The target was a YolD-like family protein from Cohnella.

Target sequence: MRDGSEGKARGDSEFPGLDPQVWEEILRVLLESYGHQTEARFQLYDPFEDCAVIGVVERVDPYNRTFTVDGERFKMVDIIGATVV

Starting nanobody binder, numbered sequentially along the chain: QVQLQESGGGLVQPGSSLRLSCAASGFTFLLFNMHWVRQAPGKGPEWVSSITVFGDTTNYATSVKGRFSISRDNPSKTLYLQMNSLRPEDSAVYYCAANSFGDTSIDPDDFDYRGQGTQVTVSS

The two are predicted to dock like this:
């Protein structure tokens, strides 16, 4: 599902360093997975490993900018891609 | 720091149009529903209009339906209110406000964030 590279924020702006249109698509997939219980794949930034999370988004915290898959919390700032499975 | 900064208010005659803007920063704009609230002197806050995170659903108070149009531009993190056919009873301070995408409340007391407002005055 994922590896252990989490926990280091890659900035604390409203968007990560991605194109705004890419960020809008990521958030569309995230909210679709949450609202319709659709399985999705989230590519996470990691400087050393190919890191992805696959599953249904169980929770979205817009204040702390995290999401939860399979009971595990992830940071939105780490997402660099998202697709519906 | 969360900021909501309204602009575009002014003094106009009845029947005029105004377009309000609200610039947002300090939170993830796309994860929040956005609202316009107005408050006339000596009155409580009155919900005016709402728009969902992607802009696909809009709602209006009965008193403004057909005259006001809410929109948002997510890349620029800006909320708008187009106000047409303005009437003296529309005179108020207009505030933009936000709550989480999963919150369906339109009660002005339940919003997470609110700006400082822009004055709209409609008089002959």
């Amino acid at each position: 599902m994922r590896d252990g590279s989490e926990g280091k924020a890659r900035g604390d702006s409203e968007f990560p360093g991605l194109d705004p249109q890419v960020w809008e698509e990521i958030l569309r997939v995230l909210l679709e997975s949450y609202g319709h219980q659709t399985e999705a794949r989230f590519q996470l930034y990691d400087p050393f490993e190919d890191c992805a999370v696959i599953g249904v988004v169980e929770r979205v915290d817009p204040y702390n900018r995290t999401f939860t898959v399979d009971g595990e919390r992830f940071k939105m700032v780490d997402i660099i891609g998202a697709t519906v499975v | 720091q969360v900021q909501l900064q309204e602009s575009g208010g002014g003094l106009v005659q009845p029947g005029s149009s105004l377009r309000l803007s609200c610039a947002a920063s300090g939170f993830t704009f796309l994860l929040f529903n956005m609202h316009w609230v107005r408050q006339a002197p000596g009155k409580g806050p009155e919900w005016v209009s709402s728009i969902t995170v992607f802009g696909d659903t809009t709602n209006y108070a009965t008193s403004v339906k057909g005259r006001f149009s809410i929109s948002r531009d997510n890349p620029s993190k800006t909320l708008y209110l187009q106000m047409n056919s303005l009437r003296p009873e529309d005179s108020a301070v207009y505030y933009c406000a936000a709550n989480s995408f999963g919150d369906t409340s339109i009660d002005p007391d339940d919003f997470d964030y609110r700006g400082q407002g822009t004055q709209v005055t409609v008089s002959s």

All structures and binding changes here were computed predictions, not measurements.

## Variant 1: position 100

The verdict on phenylalanine in place of Ser100, in the binder's CDR3 loop, was reduced predicted binding. The serine had only grazed the target's Pro62 and Tyr63, and the variant could not be placed reliably on the target. A large ring may not have fitted there. The starting design remained the incumbent, the best design so far.

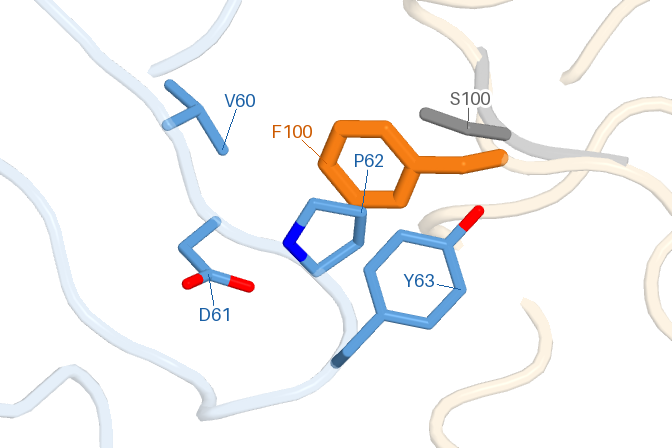
Phenylalanine (orange) in place of Ser100 (gray), overlaid on the earlier pose, with target Val60, Asp61, Pro62 and Tyr63 (blue). Dashes in these pictures mark polar contacts in a single prediction; only those that persist from model to model count as bonds in the text.

## Variant 2: position 31

With valine in place of the binder's Leu31, in CDR1, binding was predicted to weaken. The leucine had nestled against a hydrophobic patch formed by the target's Leu31, Pro62 and Met76. Valine is also hydrophobic but shorter, and perhaps could not fill the same space. No dependable pose emerged, and the leucine stayed.

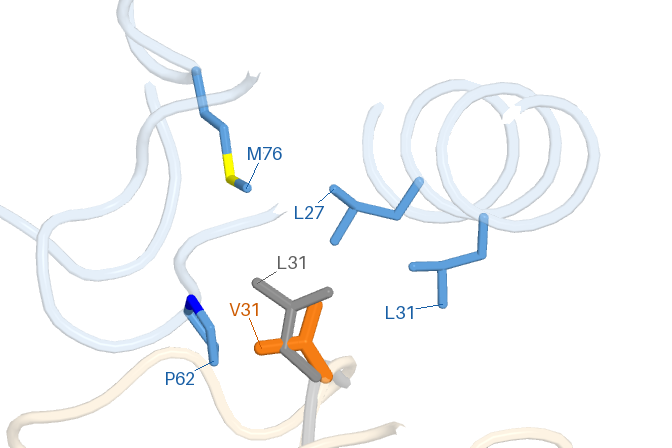
Valine in place of binder Leu31, overlaid on the earlier pose, with target Leu27, Leu31, Pro62 and Met76.

## Variant 3: position 27

For aspartate in place of Phe27, in CDR1, the predicted outcome was a loss of affinity. The phenylalanine had brushed the target's Arg65, a conceivable partner for an acid, yet the variant had no well-defined pose. The ring may have mattered more for supporting its own loop than for touching the target.

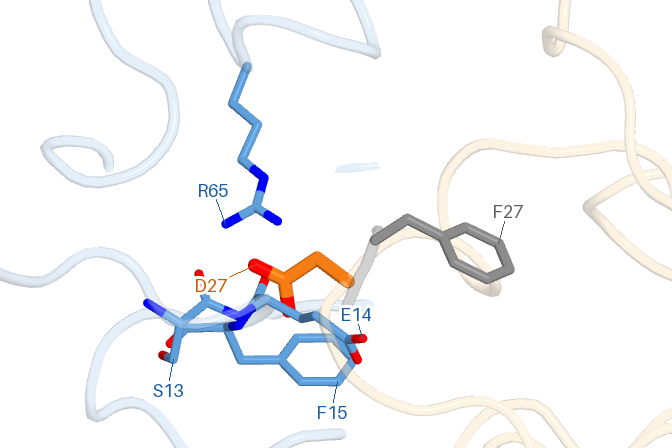
Aspartate in place of Phe27, overlaid on the earlier pose, with target Ser13, Glu14, Phe15 and Arg65.

## Variant 4: position 28

Arginine in place of Thr28, in CDR1, sent predicted binding downward. The threonine had formed a hydrogen bond with the target's Arg65, whereas the variant's placement was uncertain. Putting a long, positively charged side chain beside another arginine plausibly traded that bond for repulsion.

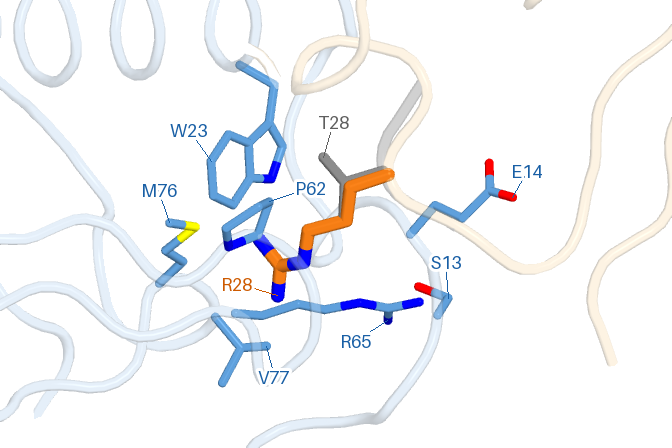
Arginine in place of Thr28, overlaid on the earlier pose, with target residues including Glu14, Trp23 and Arg65.

## Variant 5: position 31

With lysine in place of the binder's Leu31, the modelled interface was less stable. No trustworthy arrangement replaced the leucine's contacts with the target's Leu31, Pro62 and Met76. Lysine has ample reach, but it ends in a charge that would probably be costly to bury among those nonpolar side chains.

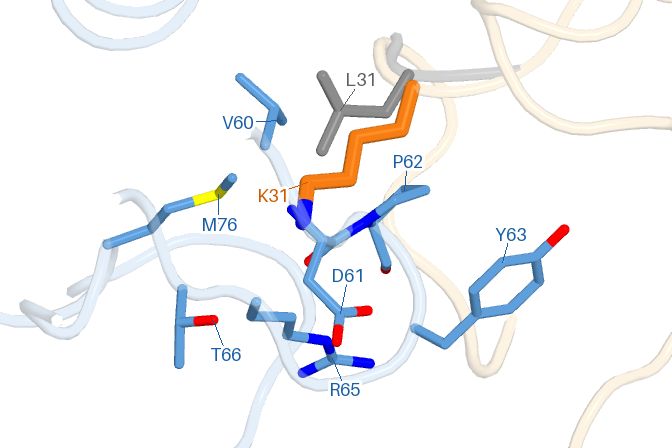
Lysine in place of binder Leu31, overlaid on the earlier pose, with target residues including Val60, Pro62 and Met76.

## Variant 6: position 27

Judged against the incumbent, arginine in place of Phe27 diminished predicted binding. The phenylalanine's glancing contact with the target's Arg65 gave way to an unresolved pose. Charge repulsion could not be the whole story, since aspartate had also done worse. Loss of the hydrophobic ring was the likelier common cause.

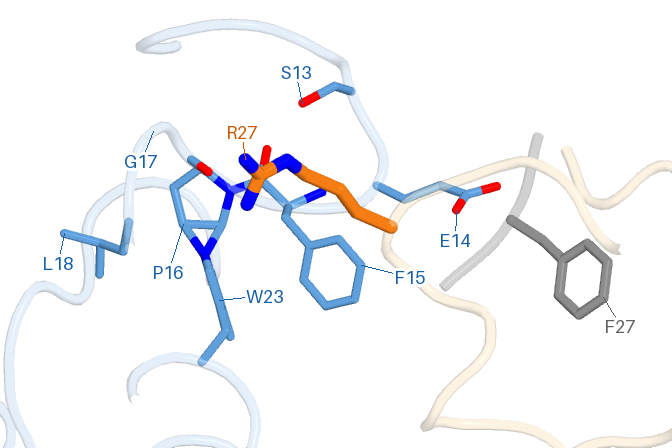
Arginine in place of Phe27, overlaid on the earlier pose, with target residues including Glu14, Phe15 and Trp23.

## Variant 7: position 27

The verdict on histidine in place of Phe27 was weaker predicted binding. Histidine kept a flat ring where phenylalanine had skimmed the target's Arg65, but no convincing pose resulted. Being smaller and more polar, it may have been a poor stand-in within the loop. The starting design was still the incumbent.

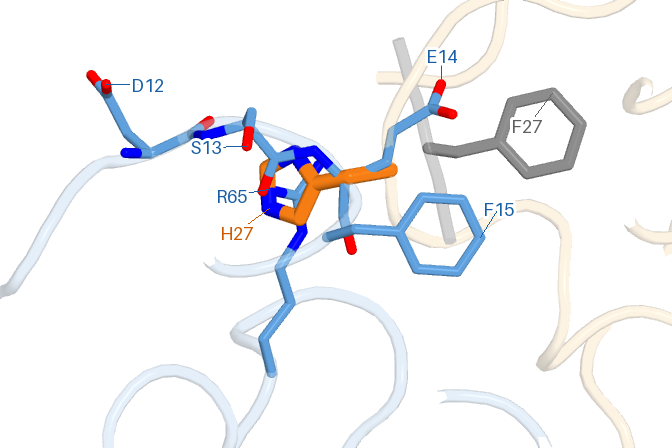
Histidine in place of Phe27, overlaid on the earlier pose, with target residues including Glu14, Phe15 and Arg65.

## Variant 8: position 54

With serine in place of Phe54, in CDR2, binding was predicted to improve. The phenylalanine had rested on the target's Arg28 and Leu31, while the small, polar serine made no lasting contact, and the binder shifted on the target. Lost packing does not explain a gain, though the shift may have contributed. This variant became the incumbent.

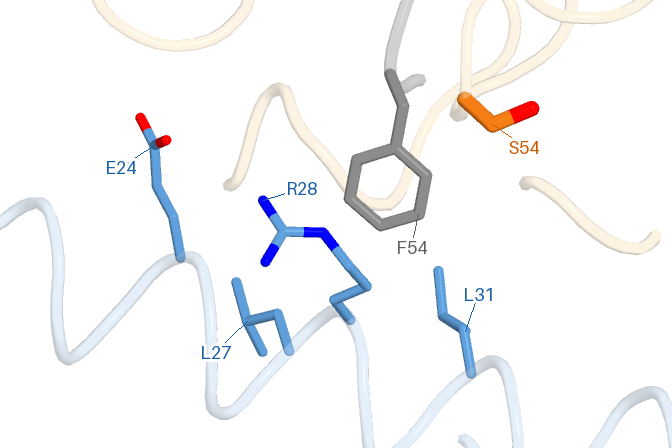
Serine in place of Phe54, with target Glu24, Leu27, Arg28 and Leu31.

## Variant 9: position 101

For leucine in place of Phe101, in CDR3, the predicted outcome was a large loss of affinity. The ring had lain against the target's Leu31, Tyr34, Val60 and Pro62, and without it the binder had no reliable placement. Hydrophobicity alone seemed insufficient, suggesting that this patch suited phenylalanine's particular size and flat shape.

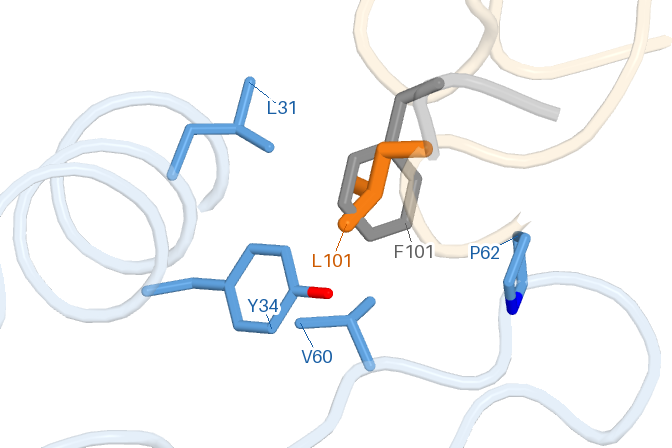
Leucine in place of Phe101, with target Leu31, Tyr34, Val60 and Pro62.

## Variant 10: position 100

Glycine in place of Ser100 moved predicted binding downward. In the incumbent, the serine leaned on the target's Tyr63, while the glycine variant's pose was uncertain. Glycine removes the side chain and may have loosened CDR3. Together with the phenylalanine result, this suggested a position suited to a small side chain.

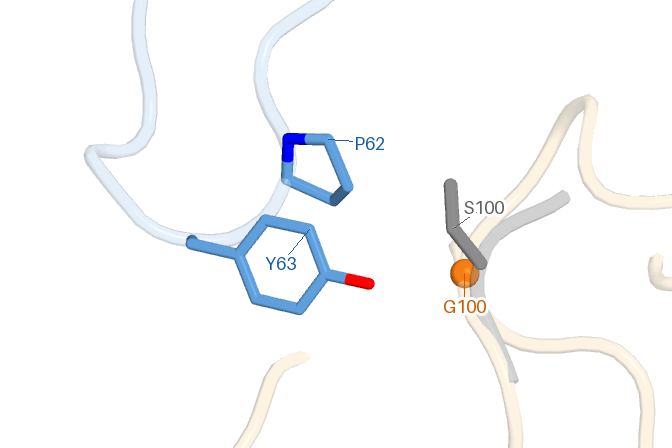
Glycine in place of Ser100, overlaid on the earlier pose, with target Pro62 and Tyr63.

## Variant 11: position 31

With isoleucine in place of the binder's Leu31, the modelled interface was far less stable. The leucine's fit against the target's Leu31, Pro62 and Met76 had no clear counterpart, as the variant could not be positioned with confidence. Isoleucine has the same atoms as leucine but, like valine, branches next to the backbone. Shape apparently mattered here as well as hydrophobicity.

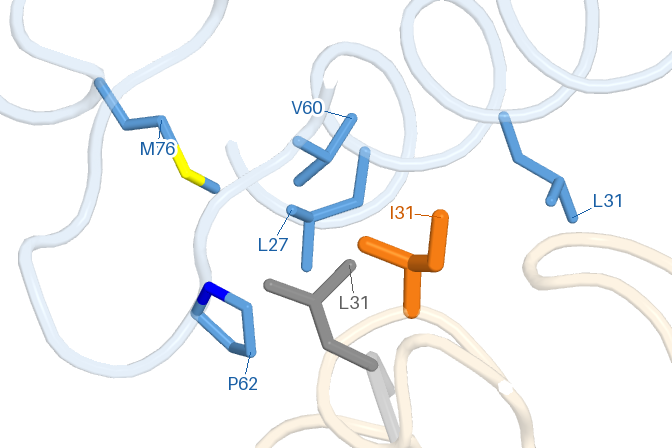
Isoleucine in place of binder Leu31, with target Leu27, Leu31, Val60, Pro62 and Met76.

## Variant 12: position 102

Judged against the incumbent, aspartate in place of Gly102, in CDR3, improved predicted binding. The glycine had made no consistent contact, and the aspartate only just reached the target's Tyr34. So light a touch explains little, but replacing a flexible glycine may have steadied the loop beside the binder's Phe101. The new incumbent carried both Ser54 and Asp102.

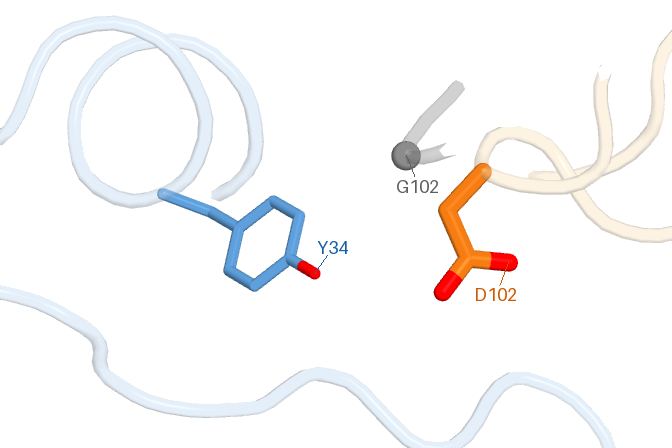
Aspartate in place of Gly102, with target Tyr34.

## Variant 13: position 101

The verdict on arginine in place of Phe101 was sharply reduced predicted binding. Where phenylalanine had covered the target's Leu31, Tyr34, Val60 and Pro62, arginine yielded no credible pose. Its tip is flat, but it is also charged and sits on a flexible chain, probably a poor match for this largely nonpolar surface.

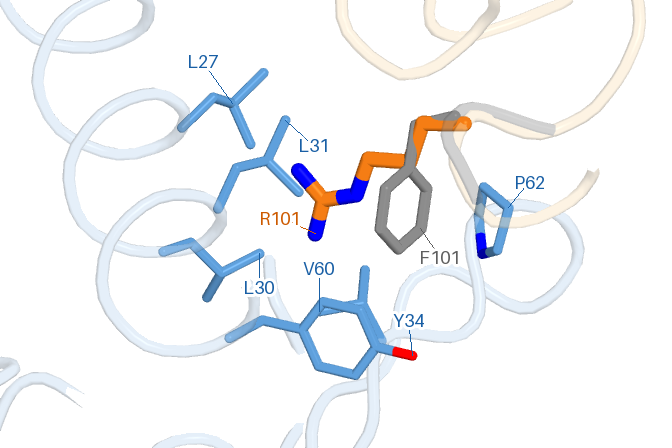
Arginine in place of Phe101, overlaid on the earlier pose, with target residues including Leu31, Tyr34, Val60 and Pro62.

## Variant 14: position 27

With histidine in place of Phe27, now alongside Ser54 and Asp102, binding was predicted to weaken. The phenylalanine had lightly touched the target's Glu14 and Arg65. In a shifted pose, histidine settled against the target's Phe15 and Trp23, with a backbone hydrogen bond to the latter.

The binder's Ser100 gained a backbone hydrogen bond to the target's Tyr63, while its Thr28 traded a hydrogen bond with the target's Arg65 for simple packing. New contacts did not add up to a better design, perhaps because the loop again lacked phenylalanine's support, and the incumbent stood.

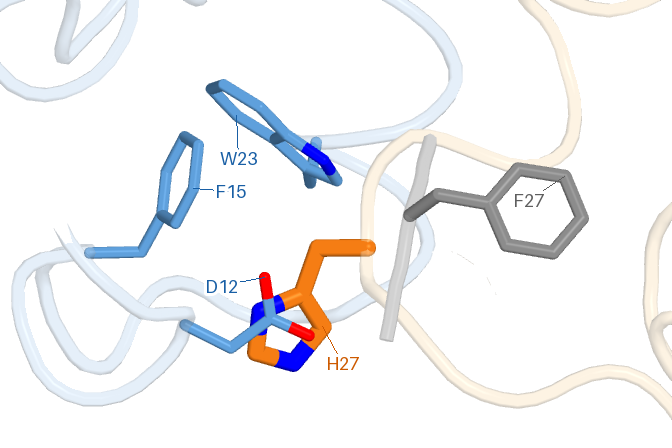
Histidine in place of Phe27, with the old binder overlaid on the new pose and target Asp12, Phe15 and Trp23.

## Variant 15: position 32

For tyrosine in place of Phe32, in CDR1, the predicted outcome was a steep loss of affinity. The phenylalanine had pressed against the target's Pro62 and Tyr63, and the variant had no settled pose. Tyrosine adds only a hydroxyl, which may have lacked either room or a hydrogen-bonding partner.

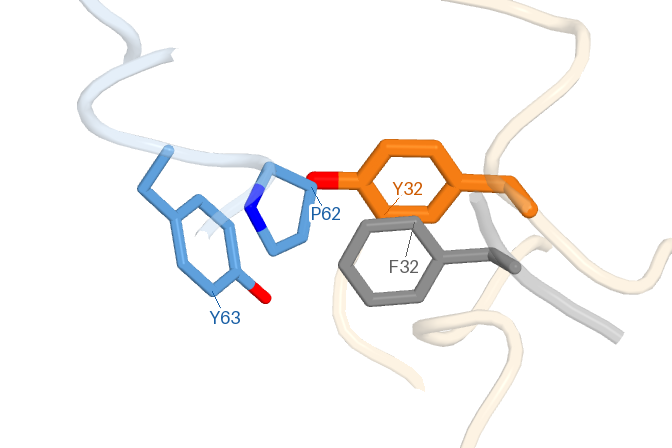
Tyrosine in place of Phe32, with target Pro62 and Tyr63.

## Variant 16: position 54

Phenylalanine in place of Ser54, restoring the original residue, sent predicted binding upward. Serine had had no regular partner, whereas the ring lay against the target's Glu24, Arg28 and Leu31, plausibly using the nonpolar stems of the two charged residues. The binder's Ser100 lost its contact with the target's Tyr63.

The opposite substitution had also helped earlier, which the contacts alone do not explain. The binder had since acquired Asp102, so the preference at position 54 may have depended on that context. The new incumbent differed from the start only by Asp102.

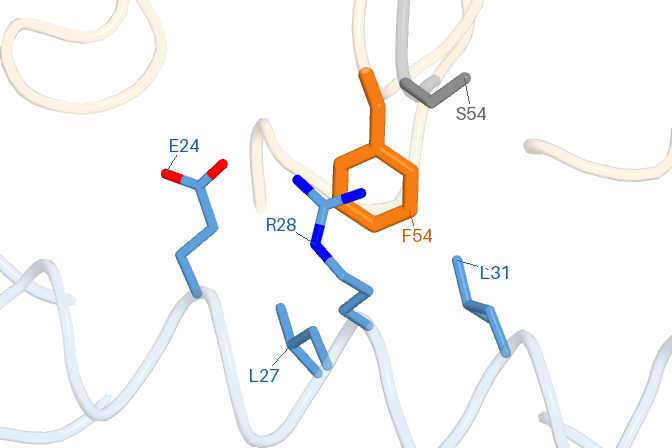
Phenylalanine in place of Ser54, with target Glu24, Leu27, Arg28 and Leu31.

## Variant 17: position 53

With proline in place of Val53, in CDR2, the modelled interface was about as stable as before. Valine had grazed the target's Leu31, and proline made no persistent contact. The binder's Phe54 also came away from the target's Leu31, and its Phe101 from the target's Pro62. Why these losses cost so little was unclear. The incumbent kept its valine.

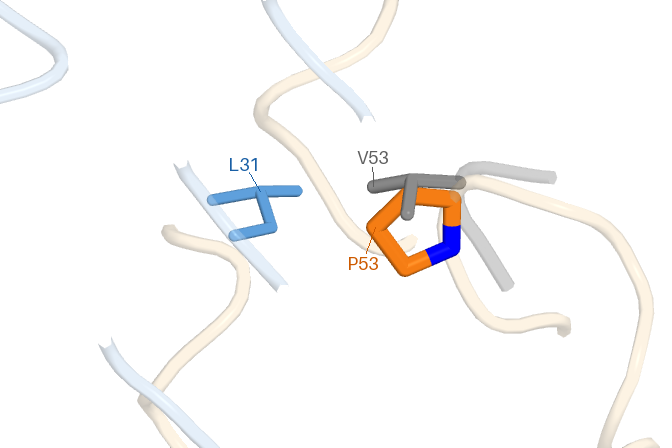
Proline in place of Val53, with target Leu31.

## Variant 18: position 101

Judged against the incumbent, tryptophan in place of Phe101 greatly diminished predicted binding. Both rings met the target's Leu31, Tyr34, Val60 and Pro62. The binder's Gly26 even gained a backbone hydrogen bond to the target's Arg65, and the binder's Leu31 and Ser100 picked up the target's Val60 and Tyr63, respectively. These contacts do not account for the drop, although the larger ring may have fitted awkwardly. Phenylalanine stayed.

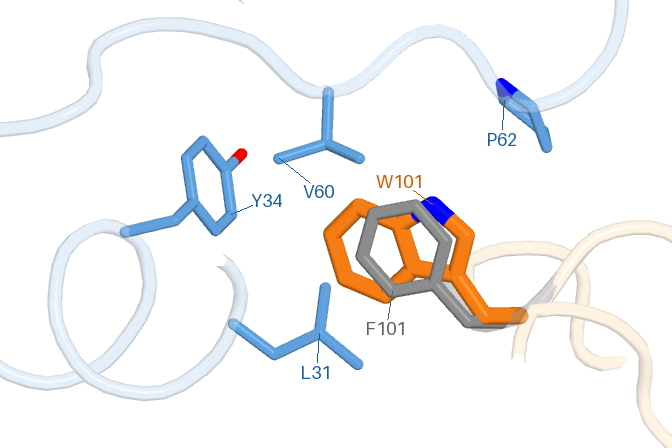
Tryptophan in place of Phe101, with target Leu31, Tyr34, Val60 and Pro62.

## Variant 19: position 28

The verdict on glutamate in place of Thr28 was improved predicted binding. Threonine had hydrogen-bonded to the target's Arg65, while glutamate bonded to the target's Trp23 and rested against its Leu27. The longer side chain plausibly did two jobs, accepting a hydrogen bond from the indole and offering its carbon stem for packing. Arginine, tried here earlier, had length but could not accept such a bond. Glu28 was carried forward.

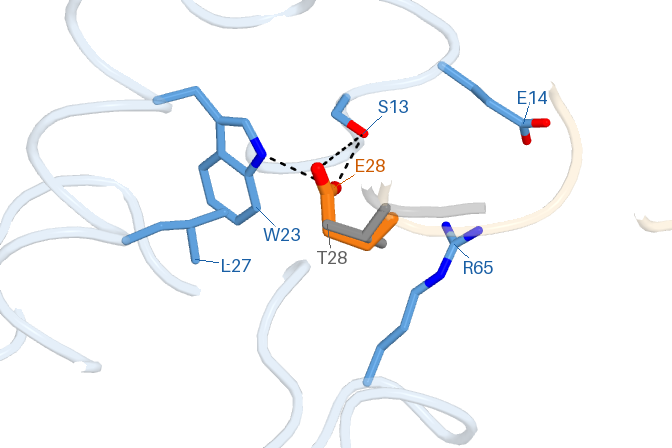
Glutamate in place of Thr28, with target Ser13, Glu14, Trp23, Leu27 and Arg65.

## What the predictions favored

The best design overall carried glutamate in place of Thr28 and aspartate in place of Gly102. It was predicted to bind far better than the start, with a confidently modelled interface.

Final sequence: QVQLQESGGGLVQPGSSLRLSCAASGFEFLLFNMHWVRQAPGKGPEWVSSITVFGDTTNYATSVKGRFSISRDNPSKTLYLQMNSLRPEDSAVYYCAANSFDDTSIDPDDFDYRGQGTQVTVSS

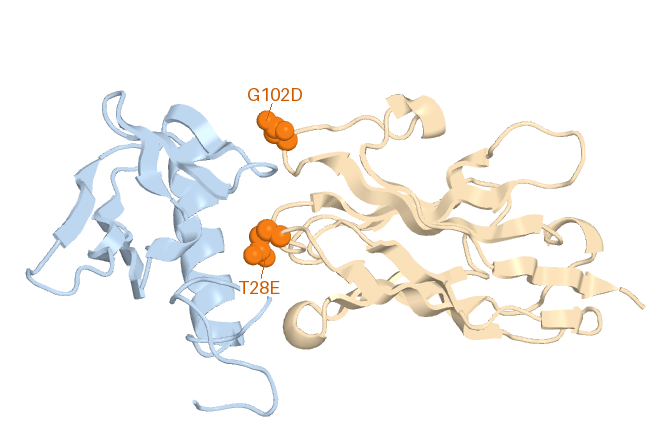
The final complex, with the target in pale blue, the binder in pale orange and the side chains that differ from the start as orange spheres.

The predictions favored closely fitted hydrophobic side chains at the centre of the interface. The binder's Leu31 met the target's Leu27, Leu31, Pro62 and Met76. Its Phe101 covered the target's Leu31, Tyr34, Val60 and Pro62, and its Phe32 sat against the target's Pro62 and Tyr63. Every replacement tried at these positions weakened predicted binding, even close relatives: isoleucine or valine at 31, tyrosine at 32, and leucine or tryptophan at 101.

Around that centre, the predictions favored glutamate at binder position 28, reaching the target's Trp23, with serine at 100 and aspartate at 102. Once Asp102 was present, they preferred phenylalanine at 54, spread across the target's Glu24, Leu27, Arg28 and Leu31. The binder's Asp112 and Tyr113 also engaged the target's Tyr63, and its Gly26 made a backbone hydrogen bond to the target's Glu14, though these positions were never varied.

The changes to avoid, by these predictions, were positive charges at binder positions 28, 31 and 101, a bulky ring or glycine at 100, polar or charged replacements for Phe27, and even modest reshaping of the central leucine and phenylalanines.